Ranking antibody variants against a PadR domain protein

The target is a transcription regulator PadR N-terminal domain-containing protein.

Target sequence: MNTDNAKSQMRKGMLEYCVLLLLSRQASYATDIIAQLKEAELIVVEGTLYPLLSRLKKDGLLSYQWQESTQGPPRKYYELTEDGRTALQELNSAWAQLTRTVDLLKQNQV

Starting antibody Fv, with the heavy chain (HC) and light chain (LC) each numbered sequentially: VH: QVQLVQSGAEVKKPGASVKVSCKASGYTFTNFFMHWVRQAPGQGLEWMGYILIALNITKYNEKFKGKATMTSDTSASTAYMELSSLRSDDTAVYYCAREPYKRSEALDYWGQGTTVTVSS VL: DIVMTQSPSTLSASVGDRVTITCKASQSISNQLAWYQQKPGKAPKLLISDASTLQSGVPSRFSGSGSGTEFTLTISSLQPDDFATYFCQQQKSLPYTFGQGTKLEIK

All structures and outcomes here are computed, and none has been tested in the laboratory.

1. How would binding shift if the antibody took on HC K59T, in CDR-H2? Result: It would likely weaken, so the starting design remains the template, the best design so far. HC Lys59 forms a salt bridge with target Asp59. Threonine is short and neutral and cannot replace that charge pair, but the variant has no reliable modelled pose, so the cause is uncertain.

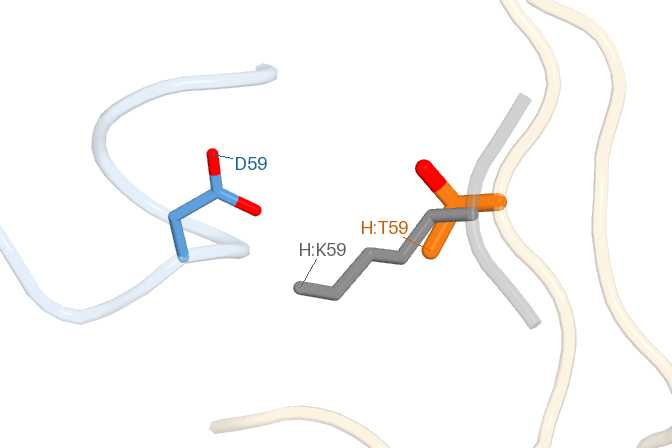
HC K59T beside target Asp59, with the old side chain in gray, the new one in orange and the target in blue. Only one of the repeated predictions is pictured each time, with dashes for its possible hydrogen bonds; the text follows the consensus of the predictions, so the two can differ.

2. Is HC F33Y, in CDR-H1, worth making? Result: Probably not; binding is predicted to fall sharply. HC Phe33 rests against target Ser54 and Lys58, both in a helix. Tyrosine adds only a hydroxyl, yet the antibody can no longer be placed with confidence. The site may lack either the room or a hydrogen bonding partner for a polar tip on the ring.

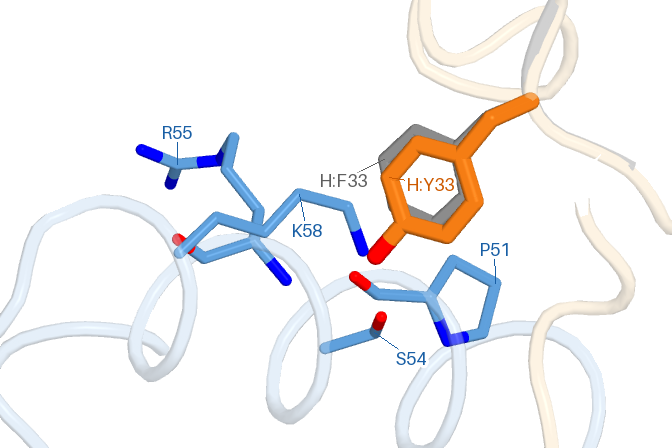
HC F33Y, laid onto the template's pose, with target Pro51, Ser54, Arg55 and Lys58.

3. Suppose you need a binder at least as good as the template. Does HC F33P clear that bar? Result: No, it is predicted to fall far short. Proline removes the aromatic surface that meets target Ser54 and Lys58, and it also constrains the backbone. Either effect could explain why no dependable pose emerges. HC Phe33 stays.

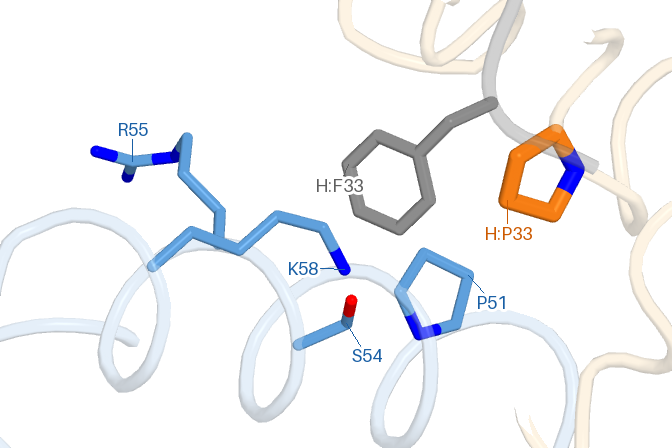
HC F33P with target Pro51, Ser54, Arg55 and Lys58.

4. Should you worry that HC E99D, in CDR-H3, might wreck binding? Result: Yes, binding is predicted to worsen greatly. HC Glu99 makes a salt bridge with target Lys58, whereas the aspartate variant has no trustworthy docking. Aspartate keeps the charge but is one methylene shorter, which suggests that reach matters here.

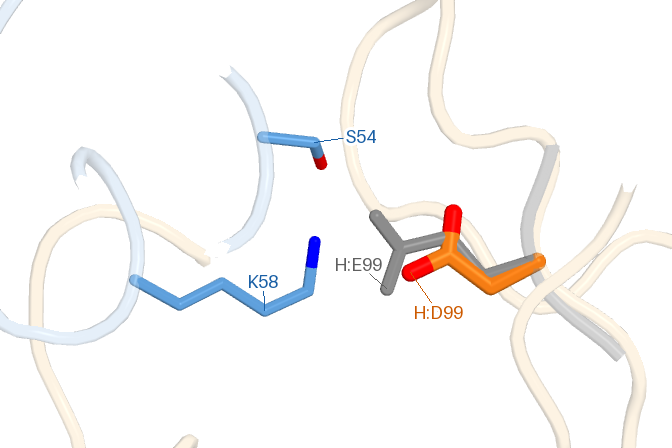
HC E99D, laid onto the template's pose, with target Ser54 and Lys58.

5. What would HC R103E, further along CDR-H3, do to binding? Result: It would probably strengthen it, and this variant becomes the template. Both HC Arg103 and Glu103 make a backbone hydrogen bond to target Lys76, in a strand, so the contacts alone do not explain the gain. One plausible reason is that the change removes a positive charge close to that lysine.

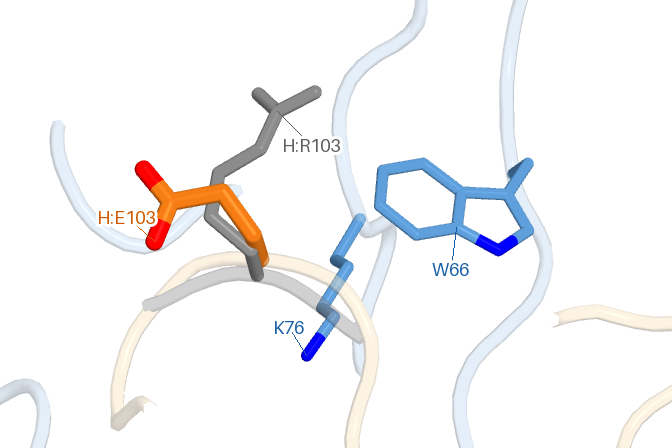
HC R103E with target Trp66 and Lys76.

6. Is there anything to gain from HC E103Y? Result: Not for binding; about the same strength is expected, and the template keeps HC Glu103. Tyrosine gives up the backbone hydrogen bond and only grazes target Trp66, Pro73 and Lys76. Nearby, HC Glu105 loses a salt bridge with target Lys58 and gains one with target Lys76. These losses and gains may roughly cancel.

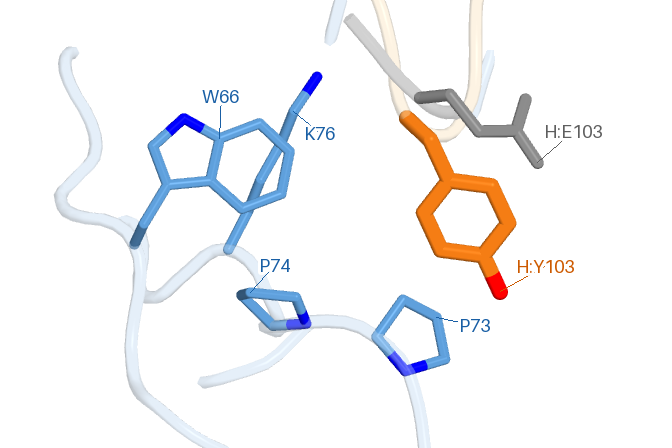
HC E103Y with target Trp66, Pro73, Pro74 and Lys76.

7. Does HC E103W at least match the template? Result: No, its predicted binding falls short. Tryptophan also loses the backbone hydrogen bond to target Lys76, and its large ring merely brushes target Trp66. HC Glu105 again loses its bridge to target Lys58, this time with no replacement, which may be why tryptophan fares worse than tyrosine.

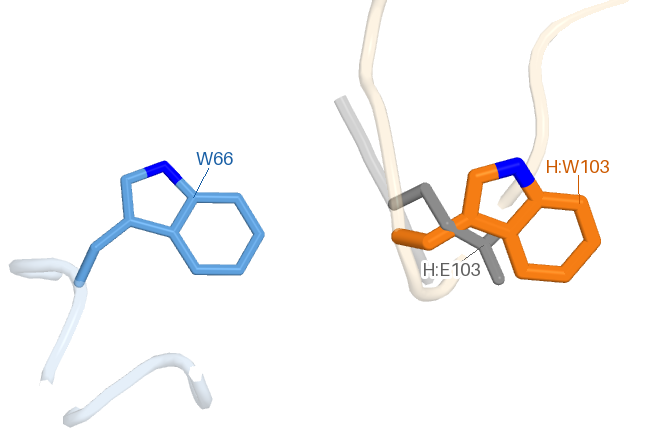
HC E103W with target Trp66.

8. Is there reason to fear for binding with HC L52V, in CDR-H2? Result: Yes, a large loss is predicted. In the template, HC Leu52 lies against target Pro51; with valine, the arrangement of the complex is uncertain. Valine is still hydrophobic, but it is shorter and branches closer to the backbone, so it may fail to reach the proline ring.

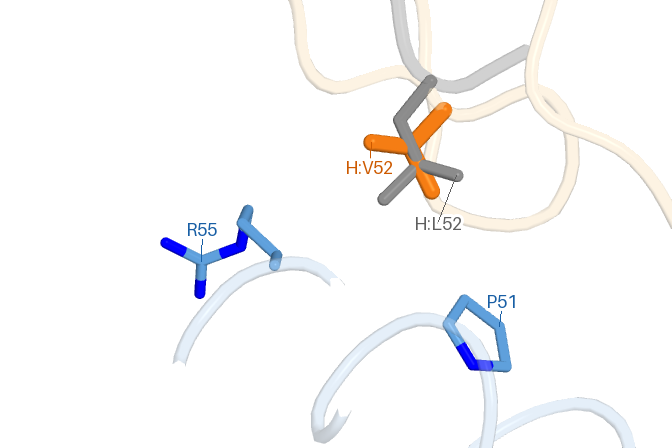
HC L52V with target Pro51 and Arg55.

9. How would binding respond to HC K59N? Result: It would likely weaken a great deal. Asparagine can form hydrogen bonds but lacks the charge that pairs HC Lys59 with target Asp59. Like threonine, it leaves no convincing pose, so there are no new contacts to explain the size of the loss. The template keeps its lysine.

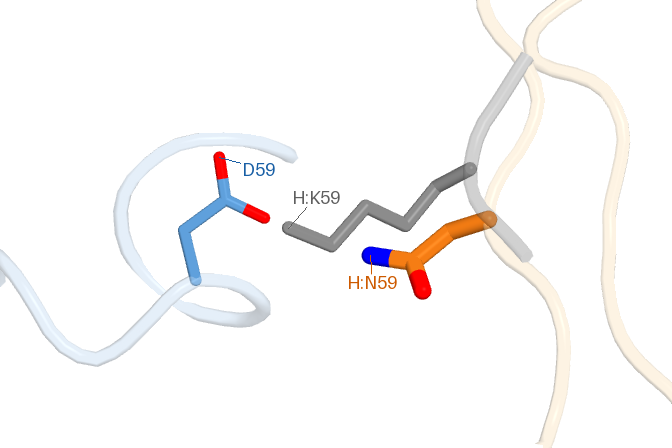
HC K59N with target Asp59.

10. Would HC Y101S, in CDR-H3, pay off? Result: Probably not; binding is predicted to drop. HC Tyr101 sits against target Tyr50 and Pro51, whose rings suit a broad aromatic partner. Serine keeps a hydroxyl but offers little surface, and the variant's placement is unresolved. The missing ring is the likely cause.

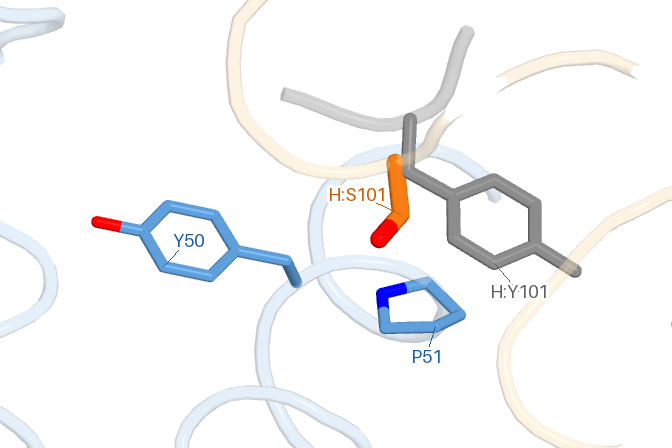
HC Y101S with target Tyr50 and Pro51.

11. If the template sets the bar, does LC L94F, in CDR-L3, clear it? Result: No, predicted binding misses by a wide margin. LC Leu94 presses against target Lys58, and their backbones share a hydrogen bond. The larger, stiffer phenylalanine may not fit so close an approach, though there is no firm pose in which to confirm a clash.

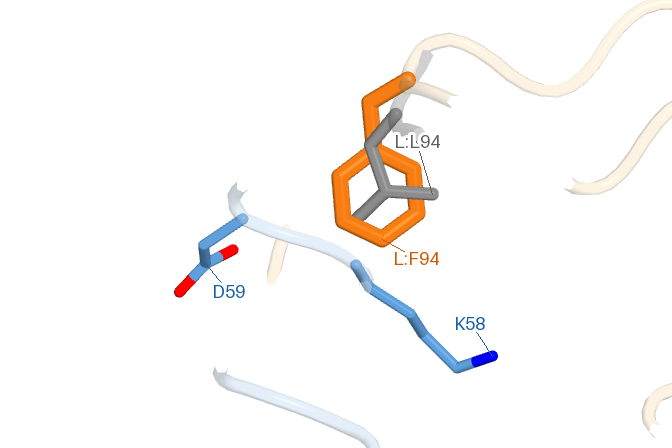
LC L94F with target Lys58 and Asp59.

12. Might HC E103G ruin binding? Result: No, it is predicted to enhance it, and the change is carried into the template. HC Gly103 keeps the backbone hydrogen bond to target Lys76. LC Gln32 gains a hydrogen bond to target Tyr64 and LC Asp50 gains one to target Trp66, while HC Lys59 loses its salt bridge with target Asp59. Glycine's small size and flexibility may let the light chain settle against the target's strands.

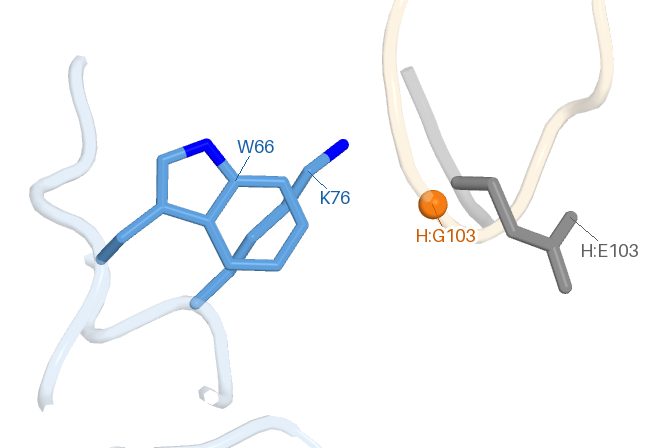
HC E103G with target Trp66 and Lys76.

13. Which way would binding move with HC G103K? Result: It would likely become much weaker. The backbone hydrogen bond to target Lys76 persists, and HC Lys59 even regains its bridge to target Asp59, so the contacts do not account for the loss. As with the starting arginine, a positive side chain near target Lys76 may be unfavorable.

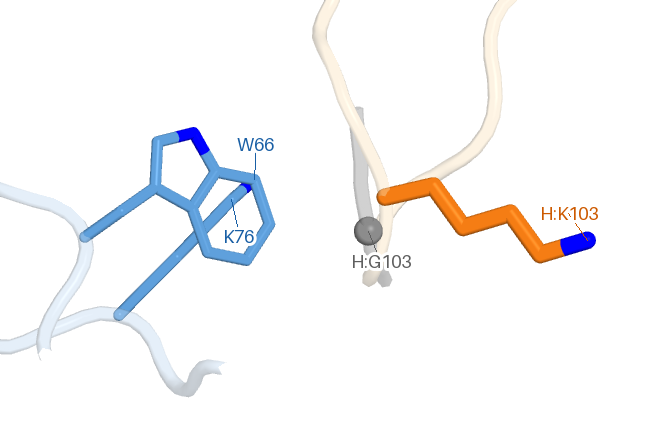
HC G103K with target Trp66 and Lys76.

14. Is HC I57E, in CDR-H2, a worthwhile change? Result: Probably, yes. A gain in binding is predicted, and this variant becomes the template. HC Ile57 simply leans on target Arg55, whereas glutamate answers the arginine's charge with a salt bridge. HC Ala54 and Leu55 also come into contact with target Pro51, so closer packing of the loop may add to the benefit.

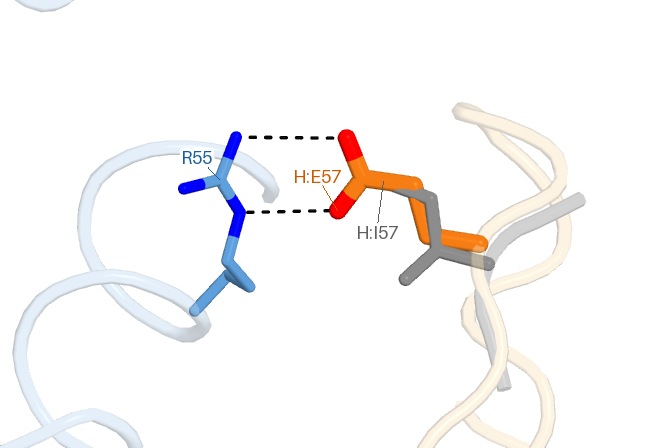
HC I57E with target Arg55.

15. Is a variant with HC Y50A, also in CDR-H2, at least as good as this template? Result: No, it is predicted to bind far more weakly. HC Tyr50 lies against target Lys58, while alanine makes no lasting contact with the target and the pose shifts. The ring probably supports the lysine's long side chain and helps hold the antibody in position.

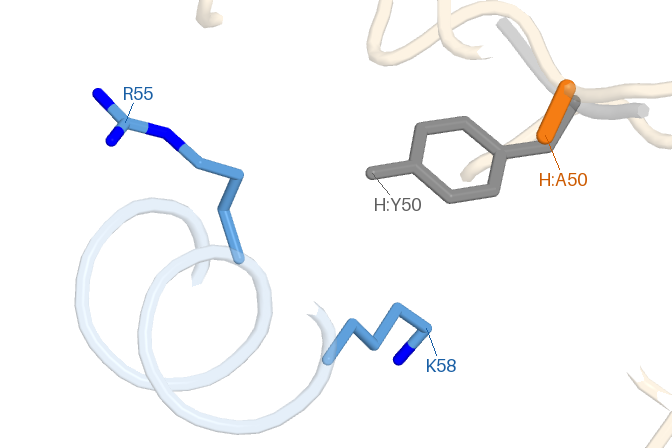
HC Y50A with target Arg55 and Lys58.

16. Should HC G103D raise concern about binding? Result: Yes, binding is predicted to worsen, and glycine stays. Aspartate retains the backbone hydrogen bond to target Lys76, so no lost contact explains the outcome. Both acidic residues rank below glycine, which suggests that space or backbone freedom matters more here than a negative charge.

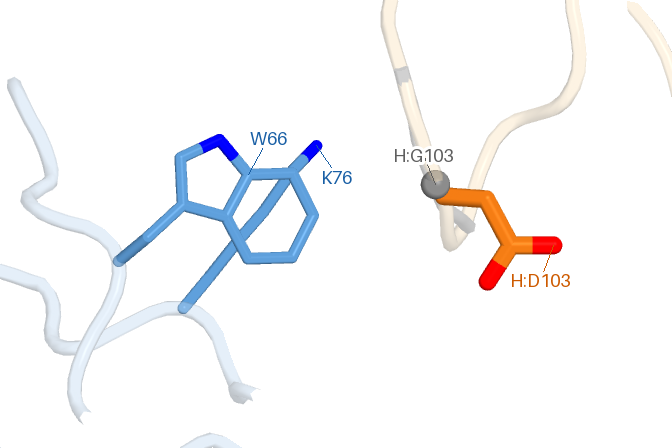
HC G103D with target Trp66 and Lys76.

17. How would binding shift with HC A54L, in CDR-H2? Result: It would probably stay about the same, so the template keeps alanine. HC Leu54 touches target Pro51 as Ala54 does, but HC Leu52 and Leu55 lose their contacts with that proline, and HC Tyr101 loses a backbone hydrogen bond to target Ser54. The larger side chain seems to take over from its neighbors with no net benefit.

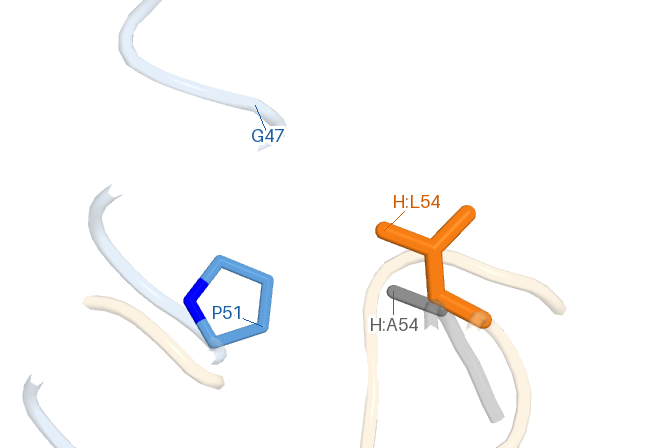
HC A54L with target Gly47 and Pro51.

The best design overall is the variant from trial 14. It differs from the start by HC I57E and HC R103G, is predicted to bind far better, and has a confidently modelled interface.

Final sequence: VH: QVQLVQSGAEVKKPGASVKVSCKASGYTFTNFFMHWVRQAPGQGLEWMGYILIALNETKYNEKFKGKATMTSDTSASTAYMELSSLRSDDTAVYYCAREPYKGSEALDYWGQGTTVTVSS VL: DIVMTQSPSTLSASVGDRVTITCKASQSISNQLAWYQQKPGKAPKLLISDASTLQSGVPSRFSGSGSGTEFTLTISSLQPDDFATYFCQQQKSLPYTFGQGTKLEIK

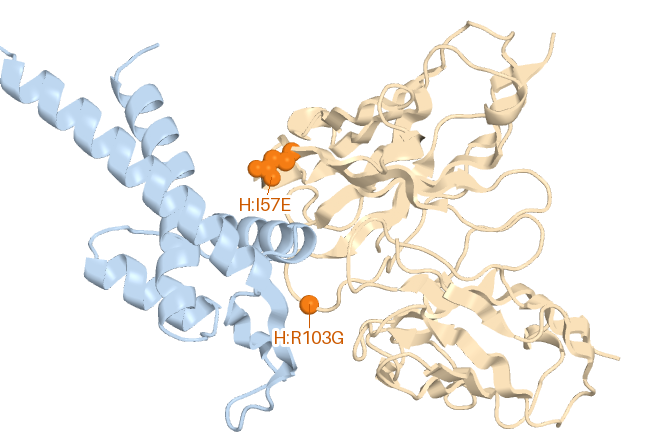
The whole final complex, with the target in pale blue, the antibody in pale orange and the changes HC I57E and HC R103G as orange spheres.

What does this target want from a binder? The predictions favor a close fit around target Lys58. HC Phe33, HC Tyr50 and LC Leu94 supply aromatic and aliphatic packing, HC Glu99 and Glu105 supply salt bridges, and LC Tyr96 adds a hydrogen bond. Next to it, target Lys57 pairs with HC Glu105 and takes backbone hydrogen bonds from LC Gln91 and Lys92, while target Tyr64 bonds to HC Glu105 and LC Gln32.

Around target Tyr50 and Pro51, the predictions favor an aromatic ring at HC 101 and leucine's reach at HC 52, with alanine sufficient at HC 54. An acidic residue at HC 57 suits target Arg55. HC Lys102 pairs with target Glu46, though no trial tests its importance. At HC 103, where the contact runs through the backbone, glycine ranks highest of the residues tried. Lysine is preferred to threonine or asparagine at HC 59, even though its salt bridge is absent from the final model.

The predictions argue against positive charge or tryptophan at HC 103, and against removing the rings at HC 33, 50 and 101. They also warn against assuming that a similar residue is safe, since HC F33Y, HC E99D, HC L52V and LC L94F each bring a large predicted loss of binding.